Design review of a minibinder against the Gemella 10 kDa chaperonin

The target was the 10 kDa chaperonin from Gemella: MIKPLFDNVLLKKVEEEKATTSGIVLASKEETSNIAIVVALGDSCLLSKDNDGELSEGSKVVFSDNYKKVNFKNEEYYLVNEEEVLAVIED

The starting design was a helical minibinder of 66 residues: SSVMEEFKRKLEKFVKKNKGSKSKKEIRKALKQFLRQNIHLVRQVMREDRKRYKQLIFIALKKLLQ

Predicted complex (target, then binder):
């Protein structure tokens, strides 16, 4: 439904599972990492695997604080320029 | 279409001008700058044929990295 334009990337934040998830209510906001799953990539994303880059749908990434938060159909998304995707988490 | 042919022509000219011993990072940056400078044309091309747009970008990037 949300289609990122140009070189923007749509992310959905991953809830970080800590050793003590029972303390989620009191969890430090600084301990909530900027970690997300790539939901979609714009057609101009040069970091896309379509362009021999590192990013594809399903990639787990670290992103910067320079984002736009979007609530759509009861889901929370983060819209960023691809340059704000700082790292890919590989397992 | 005339919009797609205009974009292809400008992109090929960009590739020819920027071919050289540039790093992958520098090439991506230059190509991004070219696309931003031609944003109005890019919008028209993407509305007409998104798949062709993506193909042209991929081809251009490969040529620049040769």
């Amino acid at each position: 439904m949300i289609k990122p334009l140009f070189d923007n990337v749509l992310l959905k934040k991953v809830e970080e599972e800590k050793a003590t998830t029972s303390g989620i209510v009191l969890a430090s906001k600084e301990e909530t990492s900027n970690i997300a799953i790539v939901v979609a990539l714009g057609d101009s994303c040069l970091l896309s695997k379509d362009n021999d880059g590192e990013l594809s749908e399903g990639s787990k990434v670290v992103f910067s604080d320079n984002y736009k938060k979007v609530n759509f159909k009861n889901e929370e998304y983060y819209l960023v320029n691809e340059e704000e995707v700082l790292a890919v988490i590989e397992d | 279409s005339s919009v797609m042919e205009e974009f292809k022509r400008k992109l090929e000219k960009f590739v020819k001008k920027n071919k050289g011993s540039k790093s992958k990072k520098e090439i991506r940056k230059a190509l991004k700058q070219f696309l931003r400078q031609n944003i109005h044309l890019v919008r028209q091309v993407m509305r007409e044929d998104r798949k062709r747009y993506k193909q042209l970008i991929f081809i251009a990037l490969k040529k620049l990295l040769q």

The site lay mostly on target loops. One side held Lys3, Phe6 and Asp7, along with Asn81 on a strand and Glu82 in a helix. The other ran from Asp43 and Ser44 through Leu46 and Leu47 to Asp50, Asn51, Asp52, Gly53 and Glu54. All structures and outcomes described here were predicted by a model, and none was measured in an experiment. Each candidate was made from the working design, meaning the best design up to that point, and compared with it.

The first candidate swapped Leu61 to Gln in the binder's third helix. The starting design had no reliable placement on the target, so the leucine had no assignable partners. Predicted binding was about the same, and the placement stayed uncertain. The swap was not kept.

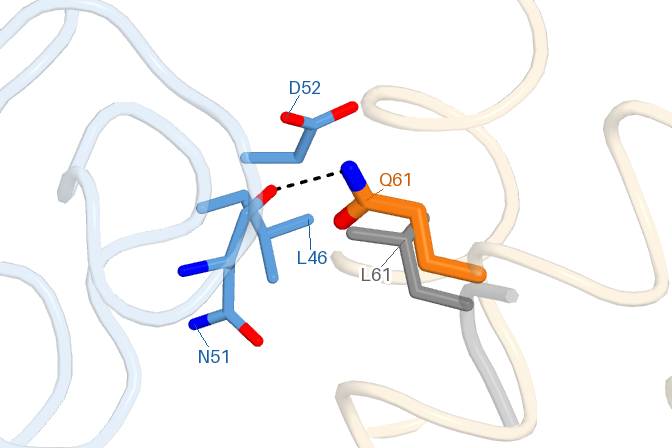
Leu61 to Gln near target Leu46, Asn51 and Asp52, with the old side chain in gray, the new one in orange and target residues in blue. Each close-up shows one of several predicted models, with close polar atoms joined by dashes; some don't hold up in repeat predictions, and the text doesn't count them.

Next came Arg43 to Glu in the binder's second helix, again with no known contacts for the old residue. Computed binding went up, and this became the working design. The binder now had a defined position, although its Glu43 made no lasting contact with the target. Reversing the charge may have helped indirectly, perhaps by easing repulsion within a binder rich in lysine and arginine.

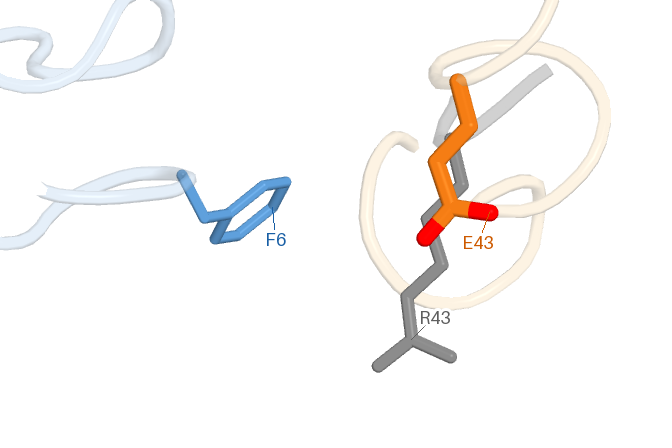
Binder Arg43 to Glu, shown with target Phe6.

Binder Arg36, on the second helix, lay against target Phe6 and formed a salt bridge with target Asp7. Swapping Arg36 to Lys made predicted binding much weaker, and the model could no longer place the binder reliably. Lysine keeps the charge, so the position probably depended on arginine's longer reach or its flat guanidinium group, which can rest on an aromatic ring while pairing with a carboxylate.

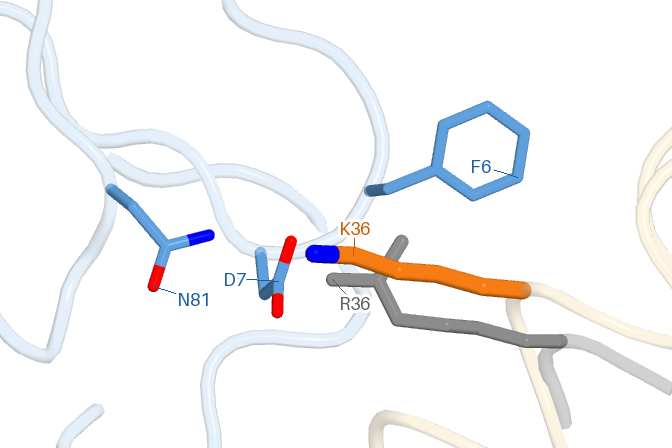
Binder Arg36 to Lys beside target Phe6, Asp7 and Asn81.

Leu61 to Gln was then tried on the design carrying Glu43, where the leucine rested against target Asn51. The candidate underperformed in silico and had no dependable binding geometry. Leucine may have supplied packing that the more polar glutamine could not. The same swap had probably been neutral earlier because there was no settled interface to disturb.

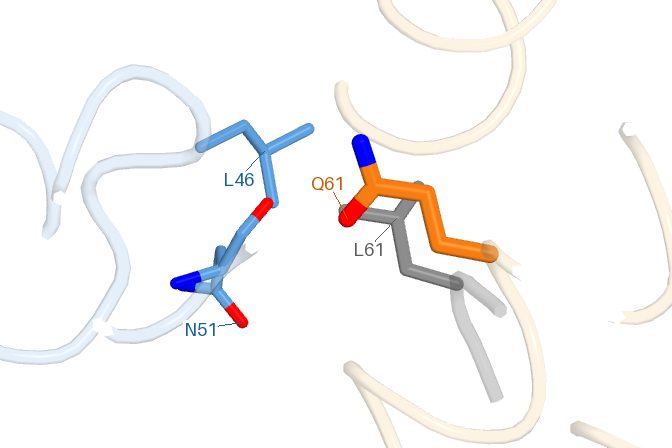
Binder Leu61 to Gln beside target Leu46 and Asn51.

Another candidate combined Leu35 to Gln with Lys62 to Gln. Binder Leu35 sat against target Phe6, while Lys62 only grazed target Asp52. The pair was strongly disfavored by the calculation, leaving no trustworthy complex to inspect. Putting a polar amide against the phenylalanine ring seemed the likelier cause, though this candidate alone could not separate the swaps.

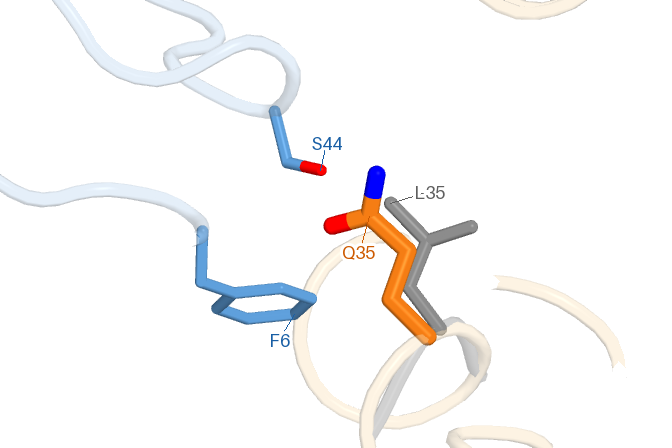
Binder Leu35 to Gln, overlaid on the working design's pose, with target Phe6 and Ser44.

Met46 to Val and Arg50 to Ala changed two binder residues that both touched target Asp43. The arginine also formed a salt bridge with it, while lying near the like charge of target Lys3. Computed binding fell sharply, and the binder's position became uncertain. Losing the salt bridge may have outweighed any relief from repulsion, but both side chains had been shortened at once, so neither could be singled out.

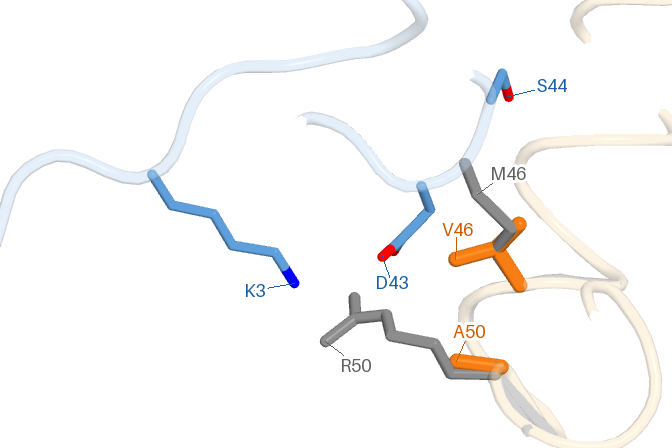
Binder Arg50 to Ala and Met46 to Val, overlaid on the working design's pose, with target Lys3, Asp43 and Ser44.

In the binder's first helix, Asn18 to His replaced a residue with no persistent target contact. The predicted effect was neutral, and the asparagine was retained. Histidine found no partner either, as expected of a position away from the interface.

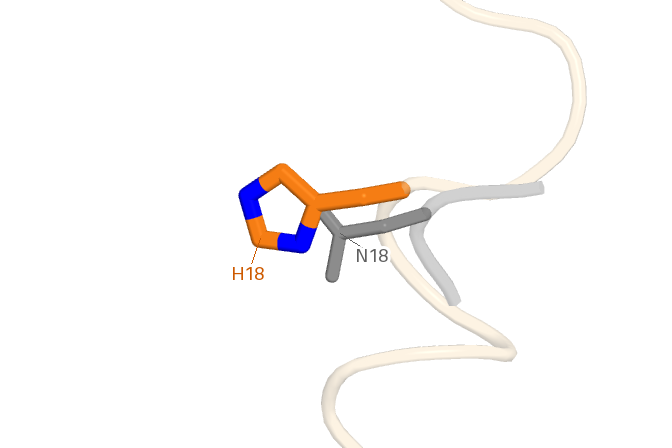
Binder Asn18 to His, with no target residue near enough to be drawn.

Tyr53 to Phe and Ile57 to Met were made together in the binder's third helix. The tyrosine leaned on target Asp43 and hydrogen-bonded to Ser44, and the isoleucine lightly brushed target Leu46 and Asn51. Predicted binding was far weaker, with no clear docking arrangement. Phenylalanine lacks the hydroxyl needed for that hydrogen bond, which offered one explanation, although the flexible methionine could also have contributed.

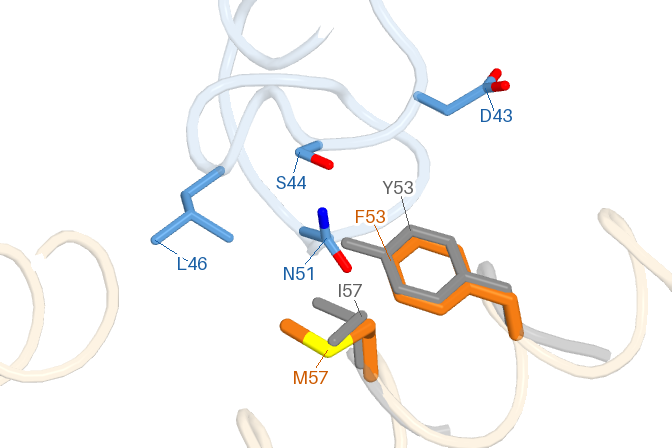
Binder Tyr53 to Phe and Ile57 to Met, overlaid on the working design's pose, with target Asp43, Ser44, Leu46 and Asn51.

The swap of Phe58 to Met removed a binder ring that lay against target Asn51 and Asp52. Computed binding held roughly level, and the working design stayed as it was. Methionine made only glancing contact with target Asp50 and Asn51, while binder Arg28 gained a hydrogen bond to the backbone of target Asp52. Either the ring contributed little against this polar loop, or the new bond made up for its loss.

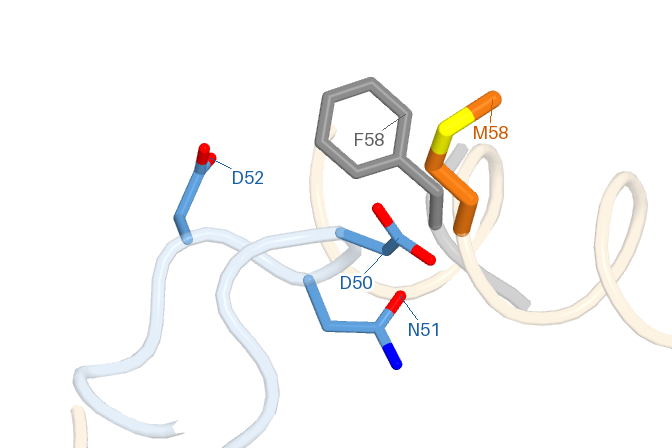
Binder Phe58 to Met beside target Asp50, Asn51 and Asp52.

Lys62 to Gln was next tested alone, at the binder position that skimmed target Asp52. The calculation showed no real preference, and the lysine stayed. Glutamine formed a hydrogen bond to Asp52, apparently a fair exchange for a marginal contact. This pointed to Leu35 to Gln as the main source of harm in the earlier pair.

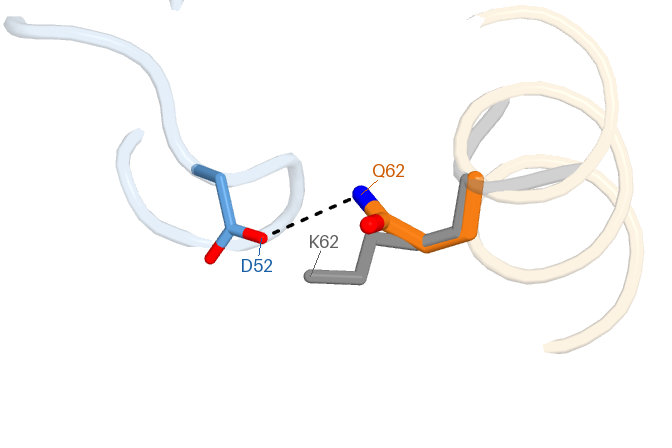
Binder Lys62 to Gln beside target Asp52.

The following candidate joined Met46 to Val with Tyr53 to Gln. Both original residues pressed on target Asp43, and the tyrosine also had its hydrogen bond to target Ser44. The predicted effect was strongly negative, and no reliable complex emerged. Glutamine can form hydrogen bonds, but it probably could not reproduce the reach and broad surface of tyrosine. The valine's share in the loss was not isolated.

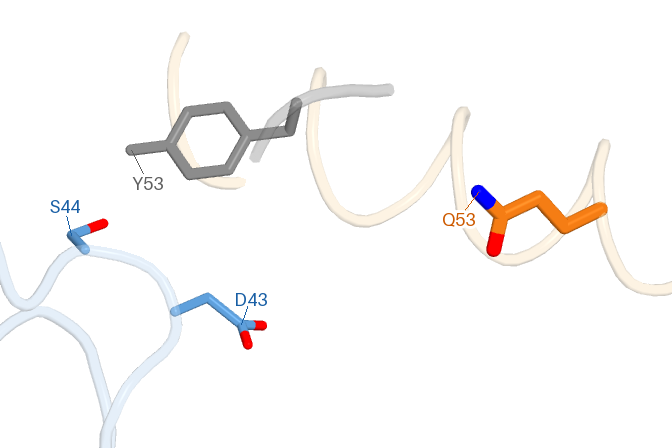
Binder Tyr53 to Gln, overlaid on the working design's pose, with target Asp43 and Ser44.

Met46 to His was paired with Phe58 to Leu, altering the binder's contact with target Asp43 and its contacts with Asn51 and Asp52, respectively. This candidate was disfavored by the calculation and could not be placed with confidence. Since binder position 58 had tolerated methionine, the rigid, polar histidine was a reasonable suspect, but branched leucine might also have fitted poorly.

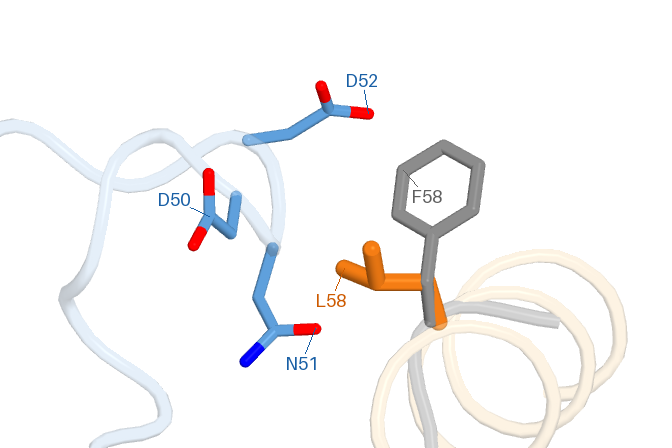
Binder Phe58 to Leu, overlaid on the working design's pose, with target Asp50, Asn51 and Asp52.

Two aromatic swaps followed, Tyr53 to Phe and Phe58 to Trp. The tyrosine had engaged target Asp43 and Ser44, and the phenylalanine target Asn51 and Asp52. The candidate underperformed by a wide margin in silico, and its binding geometry was unresolved. The missing hydroxyl was again a plausible cause, with crowding by the larger tryptophan as an alternative.

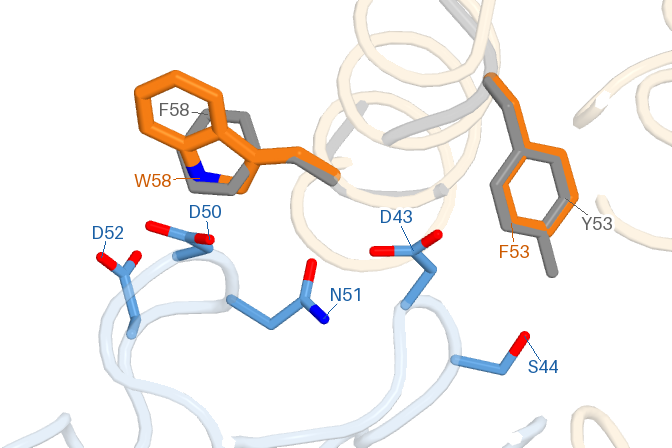
Binder Phe58 to Trp and Tyr53 to Phe, overlaid on the working design's pose, with target Asp43, Ser44, Asp50, Asn51 and Asp52.

Arg28 to Glu was then combined with Tyr53 to Phe. Binder Arg28 lay along target Leu46 and Leu47, while Tyr53 met target Asp43 and Ser44. Computed binding dropped steeply, and the model settled on no clear placement. Glutamate would offer the leucines less surface and bring negative charge toward an acidic loop. Every candidate lacking Tyr53 had fared much worse, which suggested that the tyrosine mattered, though it was never changed alone.

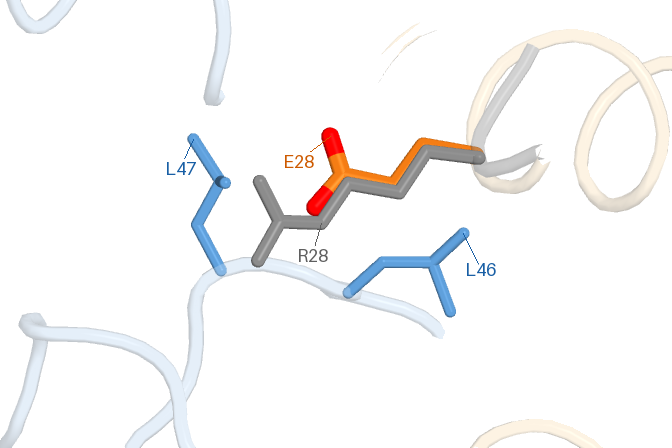
Binder Arg28 to Glu, overlaid on the working design's pose, with target Leu46 and Leu47.

Another pairing was Met46 to Val with Leu65 to Gln. The methionine touched target Asp43, and the leucine, near the binder's C terminus, had no regular target partner. Predicted binding was much stronger, and both swaps entered the working design. Val46 still rested on target Asp43, and Gln65 made no stable contact. Elsewhere, binder Lys32 gained packing against target Phe6 and lost a salt bridge with target Glu83.

These contacts did not fully explain so large a gain. The compact valine may have let the second helix seat differently, or glutamine may have suited an exposed helix end better than leucine. Valine was evidently acceptable at position 46, at least alongside Gln65. That shifted suspicion for the earlier Val46 losses toward the accompanying swaps at binder Arg50 and Tyr53.

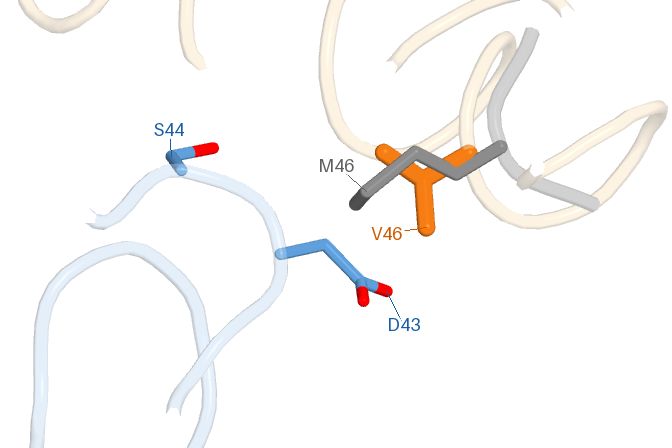
Binder Met46 to Val beside target Asp43 and Ser44.

On this new background, Arg28 to Phe was made with Arg50 to Pro. Binder Arg28 covered target Leu46 and Leu47, and Arg50 packed and paired with target Asp43 near Lys3. The calculation heavily disfavored the candidate, which lost its defined position on the target. Proline cannot form the salt bridge and may have distorted the third helix. Phenylalanine might in principle suit the leucines, but its own effect could not be read from this pair.

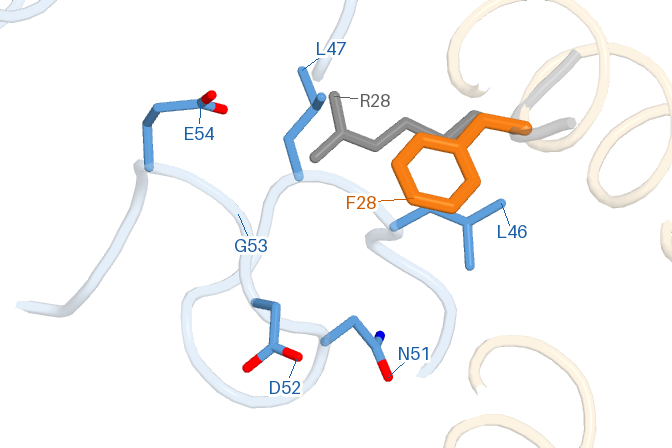
Binder Arg28 to Phe, overlaid on the working design's pose, with target Leu46, Leu47 and Asn51 through Glu54.

The best design overall carried Arg43 to Glu, Met46 to Val and Leu65 to Gln. It had a confidently modelled interface and far stronger predicted binding than the start.

Its sequence was: SSVMEEFKRKLEKFVKKNKGSKSKKEIRKALKQFLRQNIHLVEQVVREDRKRYKQLIFIALKKLQQ

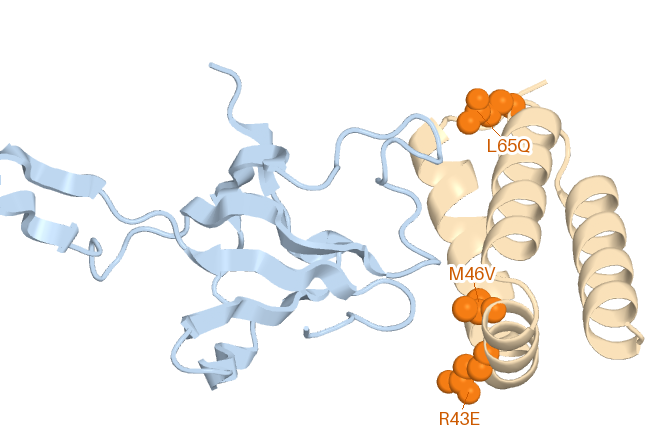
The whole final complex, with the target in pale blue, the binder in pale orange and side chains that differ from the start as orange spheres.

The predictions favored a binder that used its second helix to cover the target's nonpolar side chains. Binder Leu35, Ile39 and Val42 gathered around target Phe6, and Arg28 and Leu31 lay on target Leu46, with Arg28 also reaching Leu47. Long, positive side chains did two jobs here: binder Lys32 and Arg36 both touched target Phe6 and formed salt bridges with Asp7, and Lys32 also paired with target Glu82. The clearest single-swap evidence was for arginine at position 36, where lysine was a poor substitute.

Along the target's acidic loop, the favored design presented positive charges and a tyrosine from its third helix. Binder Arg50, Lys54 and Lys62 paired with target Asp43, Asp50 and Asp52, respectively. Binder Val46, Tyr53 and Lys54 added packing around target Asp43, Tyr53 hydrogen-bonded to target Ser44, and Leu61 rested on target Asn51. Binder Glu43 was favored despite having no steady contact, and Val46 and Gln65 were favored as a pair. There was some freedom at binder positions 18, 58 and 62, which accepted histidine, methionine and glutamine, respectively.

The predictions argued against lysine at binder position 36 and glutamine in place of Leu61 or, by inference, Leu35. On the less certain evidence of paired swaps, they also argued against removing the Tyr53 hydroxyl or giving up the arginines at positions 28 and 50.